Mutations in a minibinder against RNA polymerase subunit sigma-24

The target is RNA polymerase subunit sigma-24 from Gammaproteobacteria.

Target sequence: MDDNTHRADQDRELVANVLAGQQGAFALLIEQHQKLVWHLVYRMVHNPDDCKELCQEVFLRVHKNLQSFRFESKLSTWIGRIAFNISSRHLQRKQLPLIAPGDDDICPTETIADDVDLAAAFADEDLLMKLHKALESLAPVPRTILTLYYLDELTISEVADILEKPEGTVKNSLFRARAILREKFAHYLEVTDAER

Starting binder: DEEDDEDLTDEEKLEKIVRKAEKLVAMYGPDDPQYYDLLIEGREILDANPDDEDIKELFEKAKSFGRKNKNALKRRYNIVRNL

Predicted starting complex, target first:
Amino acid sequence: MDDNTHRADQDRELVANVLAGQQGAFALLIEQHQKLVWHLVYRMVHNPDDCKELCQEVFLRVHKNLQSFRFESKLSTWIGRIAFNISSRHLQRKQLPLIAPGDDDICPTETIADDVDLAAAFADEDLLMKLHKALESLAPVPRTILTLYYLDELTISEVADILEKPEGTVKNSLFRARAILREKFAHYLEVTDAER
Amino acid sequence: DEEDDEDLTDEEKLEKIVRKAEKLVAMYGPDDPQYYDLLIEGREILDANPDDEDIKELFEKAKSFGRKNKNALKRRYNIVRNL
């Protein structure tokens, strides 16, 4: 039996049980999706107290709108869309930028400088902490696109569904996010080498 | 355990970081950005106490929670490889 078919059957059964009012069904839905929702909301908002409230709002909205889910995507992608929209609205109410000024104007350069010994750097947790600092320096939307794709291993199509954007727009945003990250991350590597 | 950090020694601060890191990784995994925020804070404590073996051991313990999940480490290294 195919794992993808089994998971799709699980989504349909879980949704049916929640809509039927079966005891414990919604709690199971939360348990299965809370990690993705938490990560998505936190990557956007980056304030634990706000994130707790927003995650509660996400699942209240999921419960309220579950009968409108049409299985045109995975349940997790549909929930992710709700989480992204709630997080985006929260940032807009606080007048926080979703994309840094000028991010859309960045033209990709042709050369990737890969002279750094990345195998030795991969063994160094300082590299991972520097990567984290670079990720946190991105505006919320570029950071979220890059982390959904690389850390949650979503497909471009799934990321596009969450953001409610065409796949081409997501690809361009991902490319631009990588370019920004490359510039910021290379600076951290150069500083470390110079200080030796 | 939201005590005032102003009264804690560096060793006690790092012990608190270790407990928080273990809880976060267990609940949300090592890809949670709060885990790396804690490691950065712990590294600052280590750098302020370079000869303290107890602090070194505590910081290694904090890092160990992330090392147990090799797939999560590979995902983060994959970001670097695609830059």

All structures and binding outcomes below come from computation, and none has been measured.

1. The first mutant carries Q34Y and Y77E. Gln34, in binder helix 3, rests on target Tyr42, while Tyr77, in helix 5, only grazes target Ala121 and Leu128. The mutant is predicted to bind better and becomes the reference. Tyr34 spans target Trp38, Tyr42 and Pro48, and Glu77 lies against target Leu118, Ala119 and Phe122. An aromatic ring plausibly suits the ring-rich patch at Tyr42, though either mutation could be responsible.

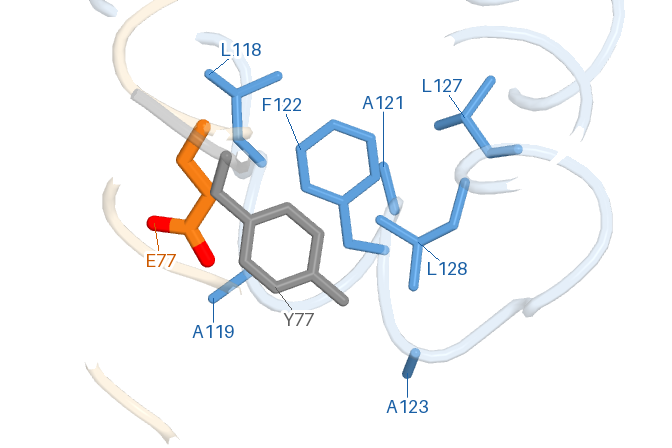
Y77E near target Leu118, Ala119 and Phe122, with the old side chain gray, the new one orange and target residues blue. These views use one predicted model apiece and draw its polar contacts as dashes; the text counts only contacts that most of the models share.

2. D31N, D37N and V80I come next. The binder's loop residue Asp31 barely reaches the target, Asp37 in helix 3 hydrogen-bonds to target Tyr42, His46 and His132, and Val80 in helix 5 contacts target Leu118, Phe122, Leu131 and Phe185. Computed binding goes down. Asn31 meets target Leu151, but Asn37 loses the His46 bond and Ile80 loses Leu118 and Phe122. Either loss could explain the decline.

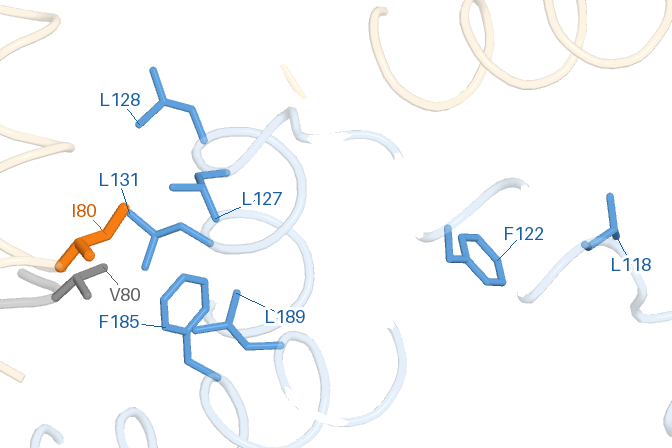
V80I among target Leu118, Phe122, Leu131 and Phe185.

3. This mutant combines Y36L, N69D and I79L. Binder Tyr36, in helix 3, leans on target His132, loop residue Asn69 has no stable contact, and Ile79, in helix 5, touches target Leu146, Tyr150 and Leu151. It is predicted to bind more tightly, and all three mutations enter the reference. Leu36 adds target Leu128, Leu79 trades target Leu151 for Leu131, and Asp69 stays unengaged. The leucines probably fit these hydrophobic surfaces better.

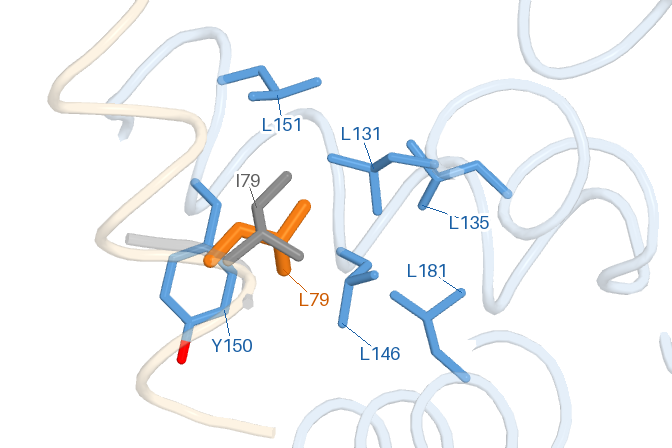
I79L beside target Leu131, Leu146, Tyr150 and Leu151.

4. The mutations are D31E, L39I and L83V. Binder Asp31 touches target Leu151 and bonds through its backbone to Arg43, and binder Leu39, in helix 3, contacts target Met129. The binder's terminal Leu83 nestles among target Arg178, Leu181, Arg182 and Phe185. Computed binding falls sharply. Ile39 keeps its contact, but the shorter Val83 loses Arg178 and Phe185, and Glu31 gives up its contacts and approaches target Asp152. Poorer packing and charge repulsion may both contribute.

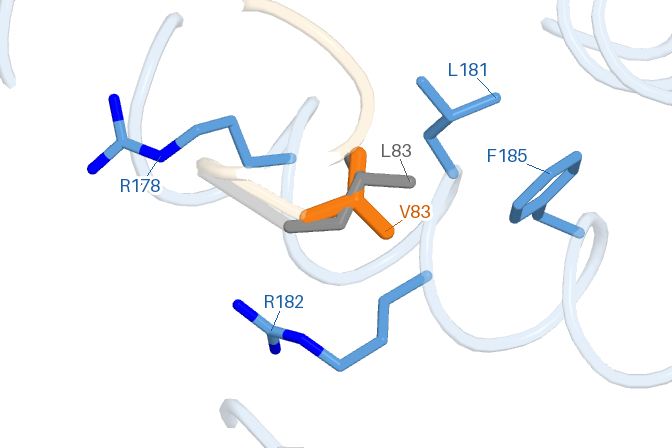
L83V with target Arg178, Leu181, Arg182 and Phe185.

5. M27V and Y28E alter binder helix 2, and R75L alters helix 5. Met27 brushes target Gln34 and Lys35, and Tyr28 covers both of these and Trp38. Arg75 lies on target Leu151 and Glu153, hydrogen-bonding to the Leu151 backbone. The mutant is predicted to bind much worse. No reliable pose emerges, so new contacts cannot be described. Removing an aromatic ring and a hydrogen-bond donor together may weaken two separate anchors.

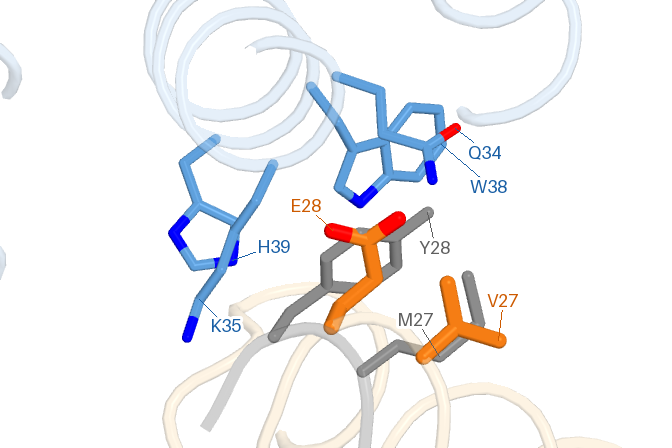
Y28E and M27V near target Gln34, Lys35, Trp38 and His39.

6. D37N is paired with L83Y. Binder Asp37 bonds to target Tyr42, His46 and His132, and binder Leu83 occupies the pocket at target Leu181 and Phe185. The pair is predicted to be very harmful, and the binder cannot be placed with confidence. Asparagine may serve the polar site less well, and tyrosine may be too long or polar for the pocket.

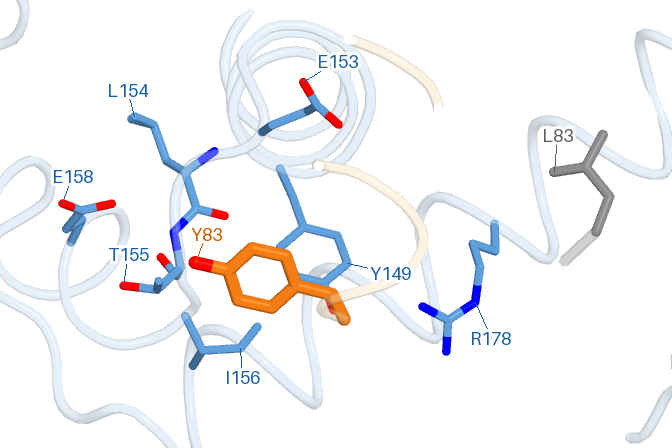
L83Y, overlaid on the reference pose, with target Tyr149, Glu153, Ile156 and Arg178.

7. P30A and D31N change the binder loop before helix 3. Pro30 has no lasting target contact, while Asp31 engages target Arg43 and Leu151. The mutations are predicted to be harmless but bring no gain, so the reference stands. Ala30 remains free and Asn31 keeps both contacts. The Arg43 bond uses the binder's backbone, which may be why the charge is dispensable.

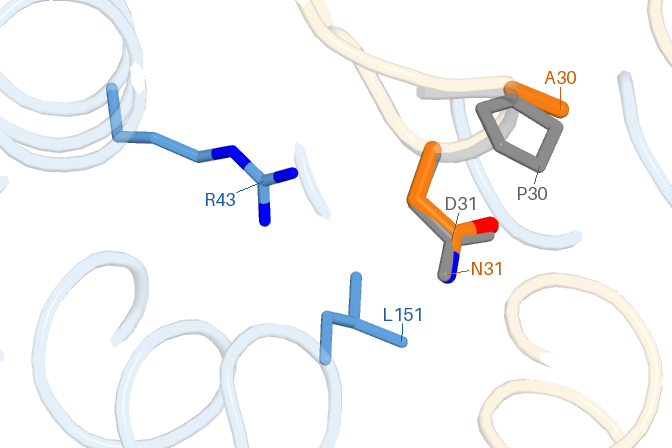
D31N and P30A with target Arg43 and Leu151.

8. This mutant introduces D31W, N78Y and L83Y. Binder Asp31 meets target Arg43 and Leu151, Asn78 in helix 5 rests on target Tyr150, and Leu83 fills the pocket at target Phe185. Computed binding goes down steeply, and the binder shifts position. Trp31 reaches target Phe122, Leu128 and Leu151, but Tyr78 has no stable partner and Tyr83 only skims target Tyr149 and Ile156. The original arrangement probably cannot accommodate this much bulk.

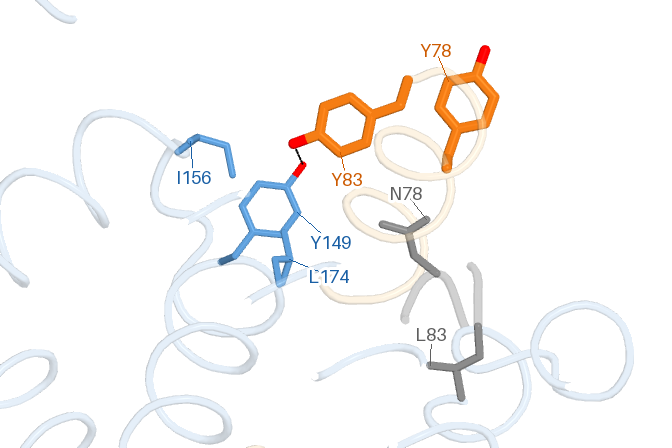
L83Y and N78Y, with the reference binder overlaid on the mutant pose, near target Tyr149, Ile156 and Leu174.

9. E2D, P30A and R76A are tested together. Glu2, near the binder's N-terminus, sits close to the like-charged target Asp49. Binder Pro30 is unengaged, and Arg76, in helix 5, lies on target Phe122 and Leu128. Computed binding goes up, making this the reference. Asp2 has no steady contact, Ala30 grazes target Leu128, and Ala76 contacts target Leu127. Binder Tyr28, Asp32 and Pro33 also gain contacts with target His39. Taking a long, charged side chain off a hydrophobic surface may help, as may easing the repulsion at Asp49.

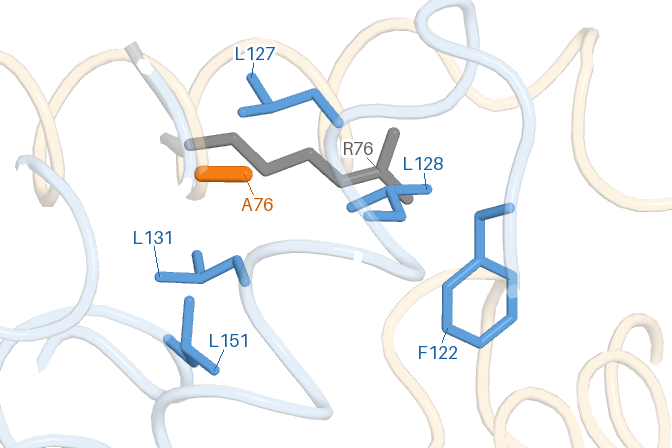
R76A beside target Phe122, Leu127 and Leu128.

10. D37E and L39F both fall in binder helix 3, where Asp37 bonds to target Tyr42, His46 and His132 and Leu39 touches target Met129. The mutant is predicted to bind more weakly. Glu37 still touches His132 but no longer hydrogen-bonds to it, and Phe39 finds no partner beyond Met129. Aspartate's shorter reach seems better matched to this polar cluster.

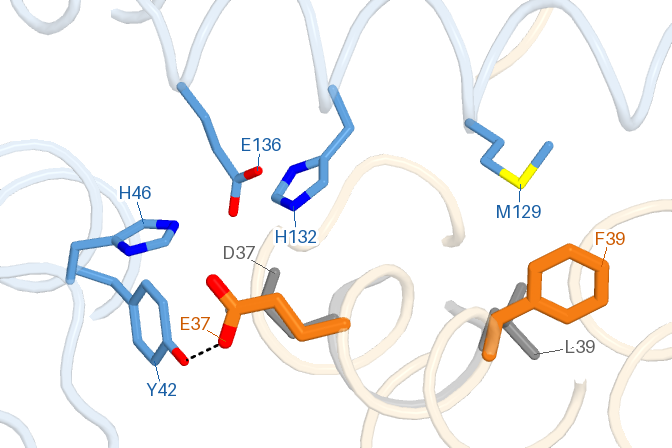
D37E and L39F with target Tyr42, His46, Met129 and His132.

11. Y34Q and L36Y restore two starting residues in binder helix 3. Tyr34 covers target Trp38, Tyr42 and Pro48, and Leu36 contacts target Leu128, Met129 and His132. Predicted binding is much worse. Gln34 retains only Tyr42, and binder Tyr28 loses target Gln34, Lys35 and His39, whereas Tyr36 keeps the leucine's partners. The contacts point to the missing ring at position 34, although a cost from Tyr36 is also possible.

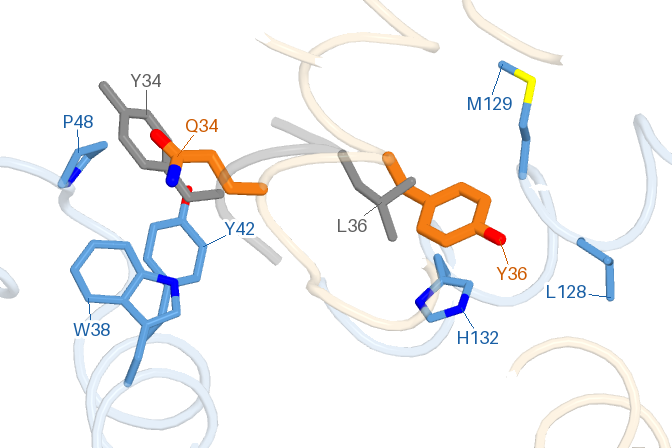
L36Y and Y34Q with target Trp38, Tyr42, Pro48, Leu128 and His132.

12. The next mutant has D1E, L36I and I40E. Binder Asp1 lies near target Asp49. In helix 3, Leu36 contacts target Leu128, Met129 and His132, and Ile40 contacts target Phe122 and Lys133. The combination is predicted to be harmful. Glu1 is unengaged and Ile36 keeps the same partners, while Glu40 moves onto target Met129, close to Glu136. Replacing a hydrophobic residue with an acid near another acid is the likeliest cost.

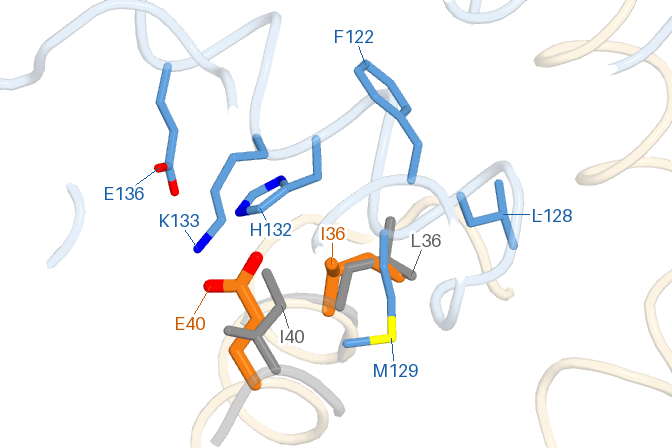
L36I and I40E near target Phe122, Met129, Lys133 and Glu136.

13. D31N accompanies L36V and L73V. Binder Asp31 bonds to target Arg43, Leu36 sits on target Leu128, Met129 and His132, and Leu73, in helix 5, touches target Leu127. This mutant is predicted to bind worse. Asn31 keeps its bond, but Val36 loses Leu128 and Val73 loses steady contact altogether. Since D31N is tolerated in mutant 7, the short valines are the probable cause.

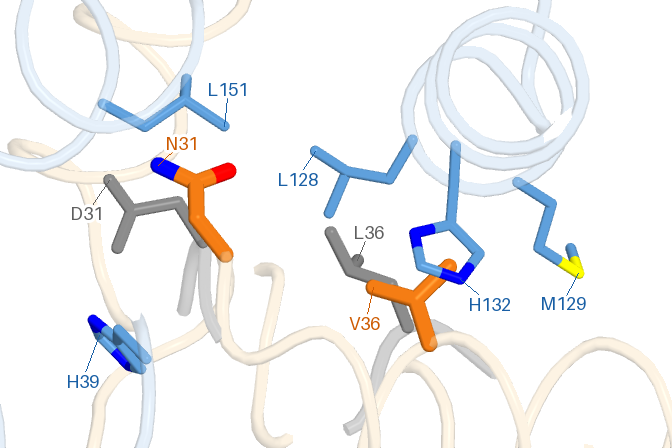
L36V and D31N with target His39, Leu128, Met129, His132 and Leu151.

14. The mutations here are D32N, P33N and L83F. The binder's loop residue Asp32 hydrogen-bonds to target Trp38 and His39, and Pro33, at the start of helix 3, rests on target His39, Tyr42 and Arg43. Binder Leu83 holds the pocket at target Phe185. Computed binding drops. Asn32 loses its bonds, and Asn33 exchanges His39 and Arg43 for target His132. Phe83 keeps most of the pocket, swapping target Arg178 for Leu131, so the asparagines look more costly.

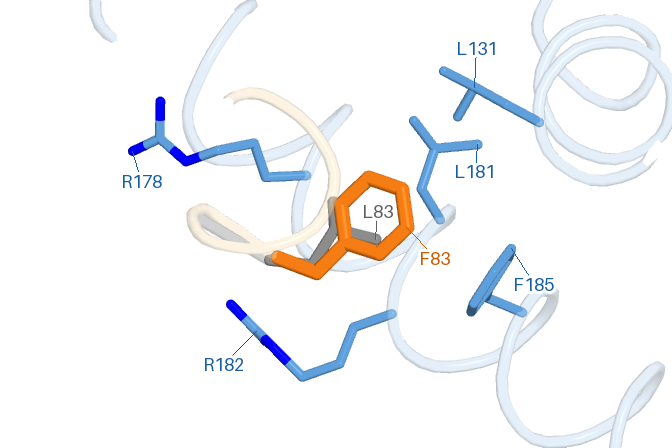
L83F among target Leu131, Arg178, Leu181, Arg182 and Phe185.

15. Y28D is combined with L79Y. Binder Tyr28 stretches across target Gln34, Lys35, Trp38 and His39, while binder Leu79 contacts target Leu131, Tyr150 and Leu151. Weaker binding is predicted. Asp28 hydrogen-bonds to His39 but loses Gln34 and Trp38, whereas Tyr79 keeps its partners and adds target Leu146. A small acid probably cannot replace the ring's broad packing.

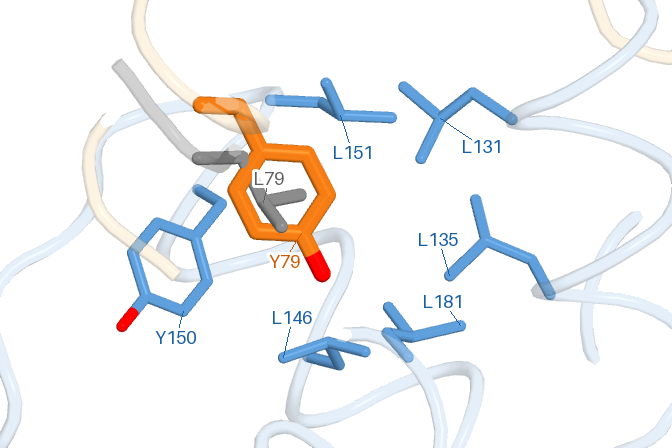
L79Y with target Leu131, Leu146, Tyr150 and Leu151.

16. Y34E, L36Y and A48E all lie in binder helix 3. Tyr34 contacts target Trp38, Tyr42 and Pro48, Leu36 contacts target Leu128, Met129 and His132, and Ala48 has no stable partner. The mutant is predicted to bind far more weakly. Glu34 loses Trp38, Tyr36 keeps the existing contacts, and Glu48 stays free. As in mutant 11, the lost ring is suspect, but its effect cannot be separated from that of L36Y.

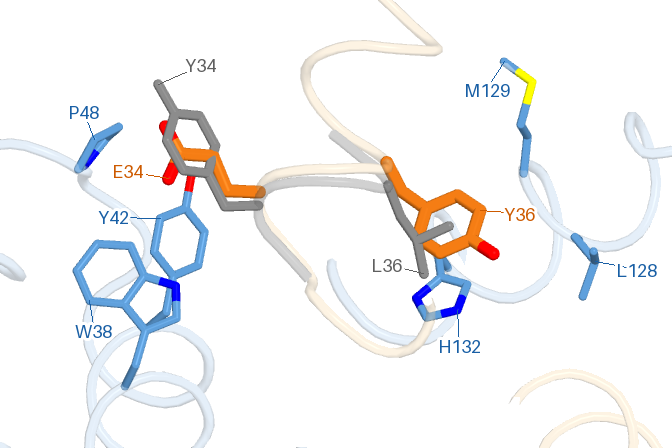
L36Y and Y34E with target Trp38, Tyr42, Pro48, Met129 and His132.

17. This mutant carries L14I, A30L and Y34D. Leu14, in binder helix 2, is unengaged, binder Ala30 skims target Leu128, and binder Tyr34 covers target Trp38, Tyr42 and Pro48. Computed binding goes down markedly. Ile14 and Leu30 make no steady contact, and Asp34 hydrogen-bonds to Tyr42 but loses Pro48. Leu36 is intact here, which strengthens the inference that position 34 needs a large packing surface.

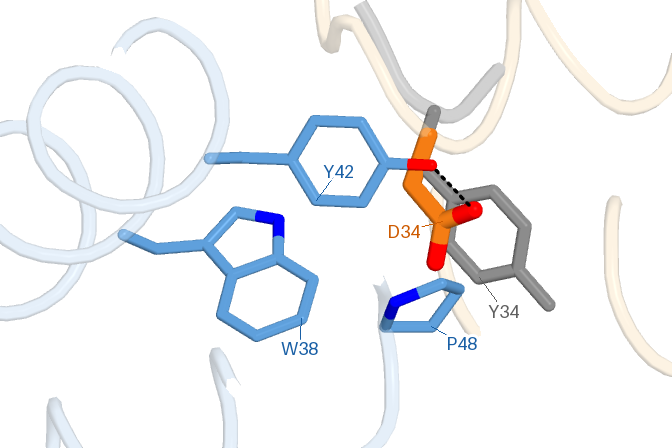
Y34D with target Trp38, Tyr42 and Pro48.

18. P33E, D37E and R75Q are applied together. Binder Pro33 rests on target His39, Tyr42 and Arg43, Asp37 bonds to target Tyr42, His46 and His132, and Arg75 bonds to the backbone of target Leu151. The set is predicted to be strongly harmful. Glu33 loses His39, Glu37 again loses the His132 bond, and Gln75 bonds to target Glu153 instead of Leu151. These disruptions may add up.

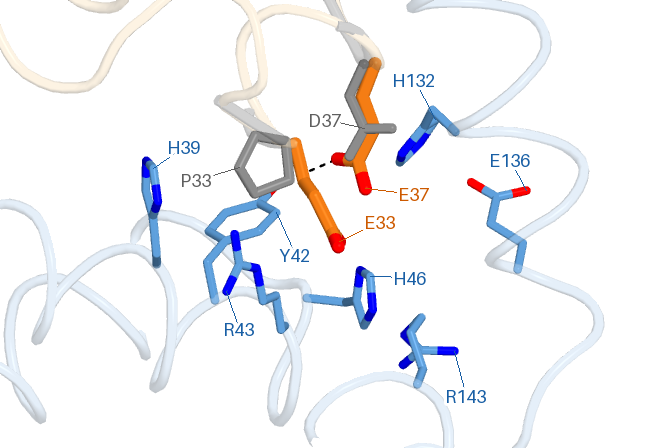
P33E and D37E near target His39, Tyr42, Arg43, His46 and His132.

Mutant 9 is the best design overall. It carries E2D, P30A, Q34Y, Y36L, N69D, R76A, Y77E and I79L, has a confidently modelled interface, and is predicted to bind far better than the starting binder.

Final binder: DDEDDEDLTDEEKLEKIVRKAEKLVAMYGADDPYYLDLLIEGREILDANPDDEDIKELFEKAKSFGRKDKNALKRAENLVRNL

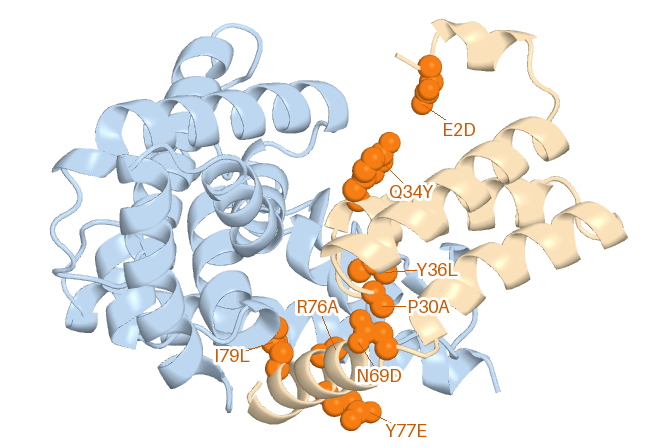
The final complex, with the target pale blue, the binder pale orange and side chains that differ from the start as orange spheres.

No mutation is tested alone, so the preferences of individual positions remain inferences. Around target Trp38, His39 and Tyr42, the predictions favor aromatic rings at binder positions 28 and 34, together with Asp32 and Pro33. They favor aspartate over asparagine or glutamate at position 37, where it links target Tyr42, His46 and His132. Position 31 accepts aspartate or asparagine.

On the target's hydrophobic surface from Phe122 to Leu131, the predictions favor binder Leu36, Leu39, Ile40, Leu73 and a small Ala76. Further along the binder, they favor Arg75 beside target Leu151 and Glu153, Leu79 and Val80 against target Leu131, and Leu83 in the pocket at target Leu181 and Phe185. They disfavor acids in place of the binder's rings at 28 and 34 or its Ile40, shortening the contacting leucines to valine, and tyrosine at position 83.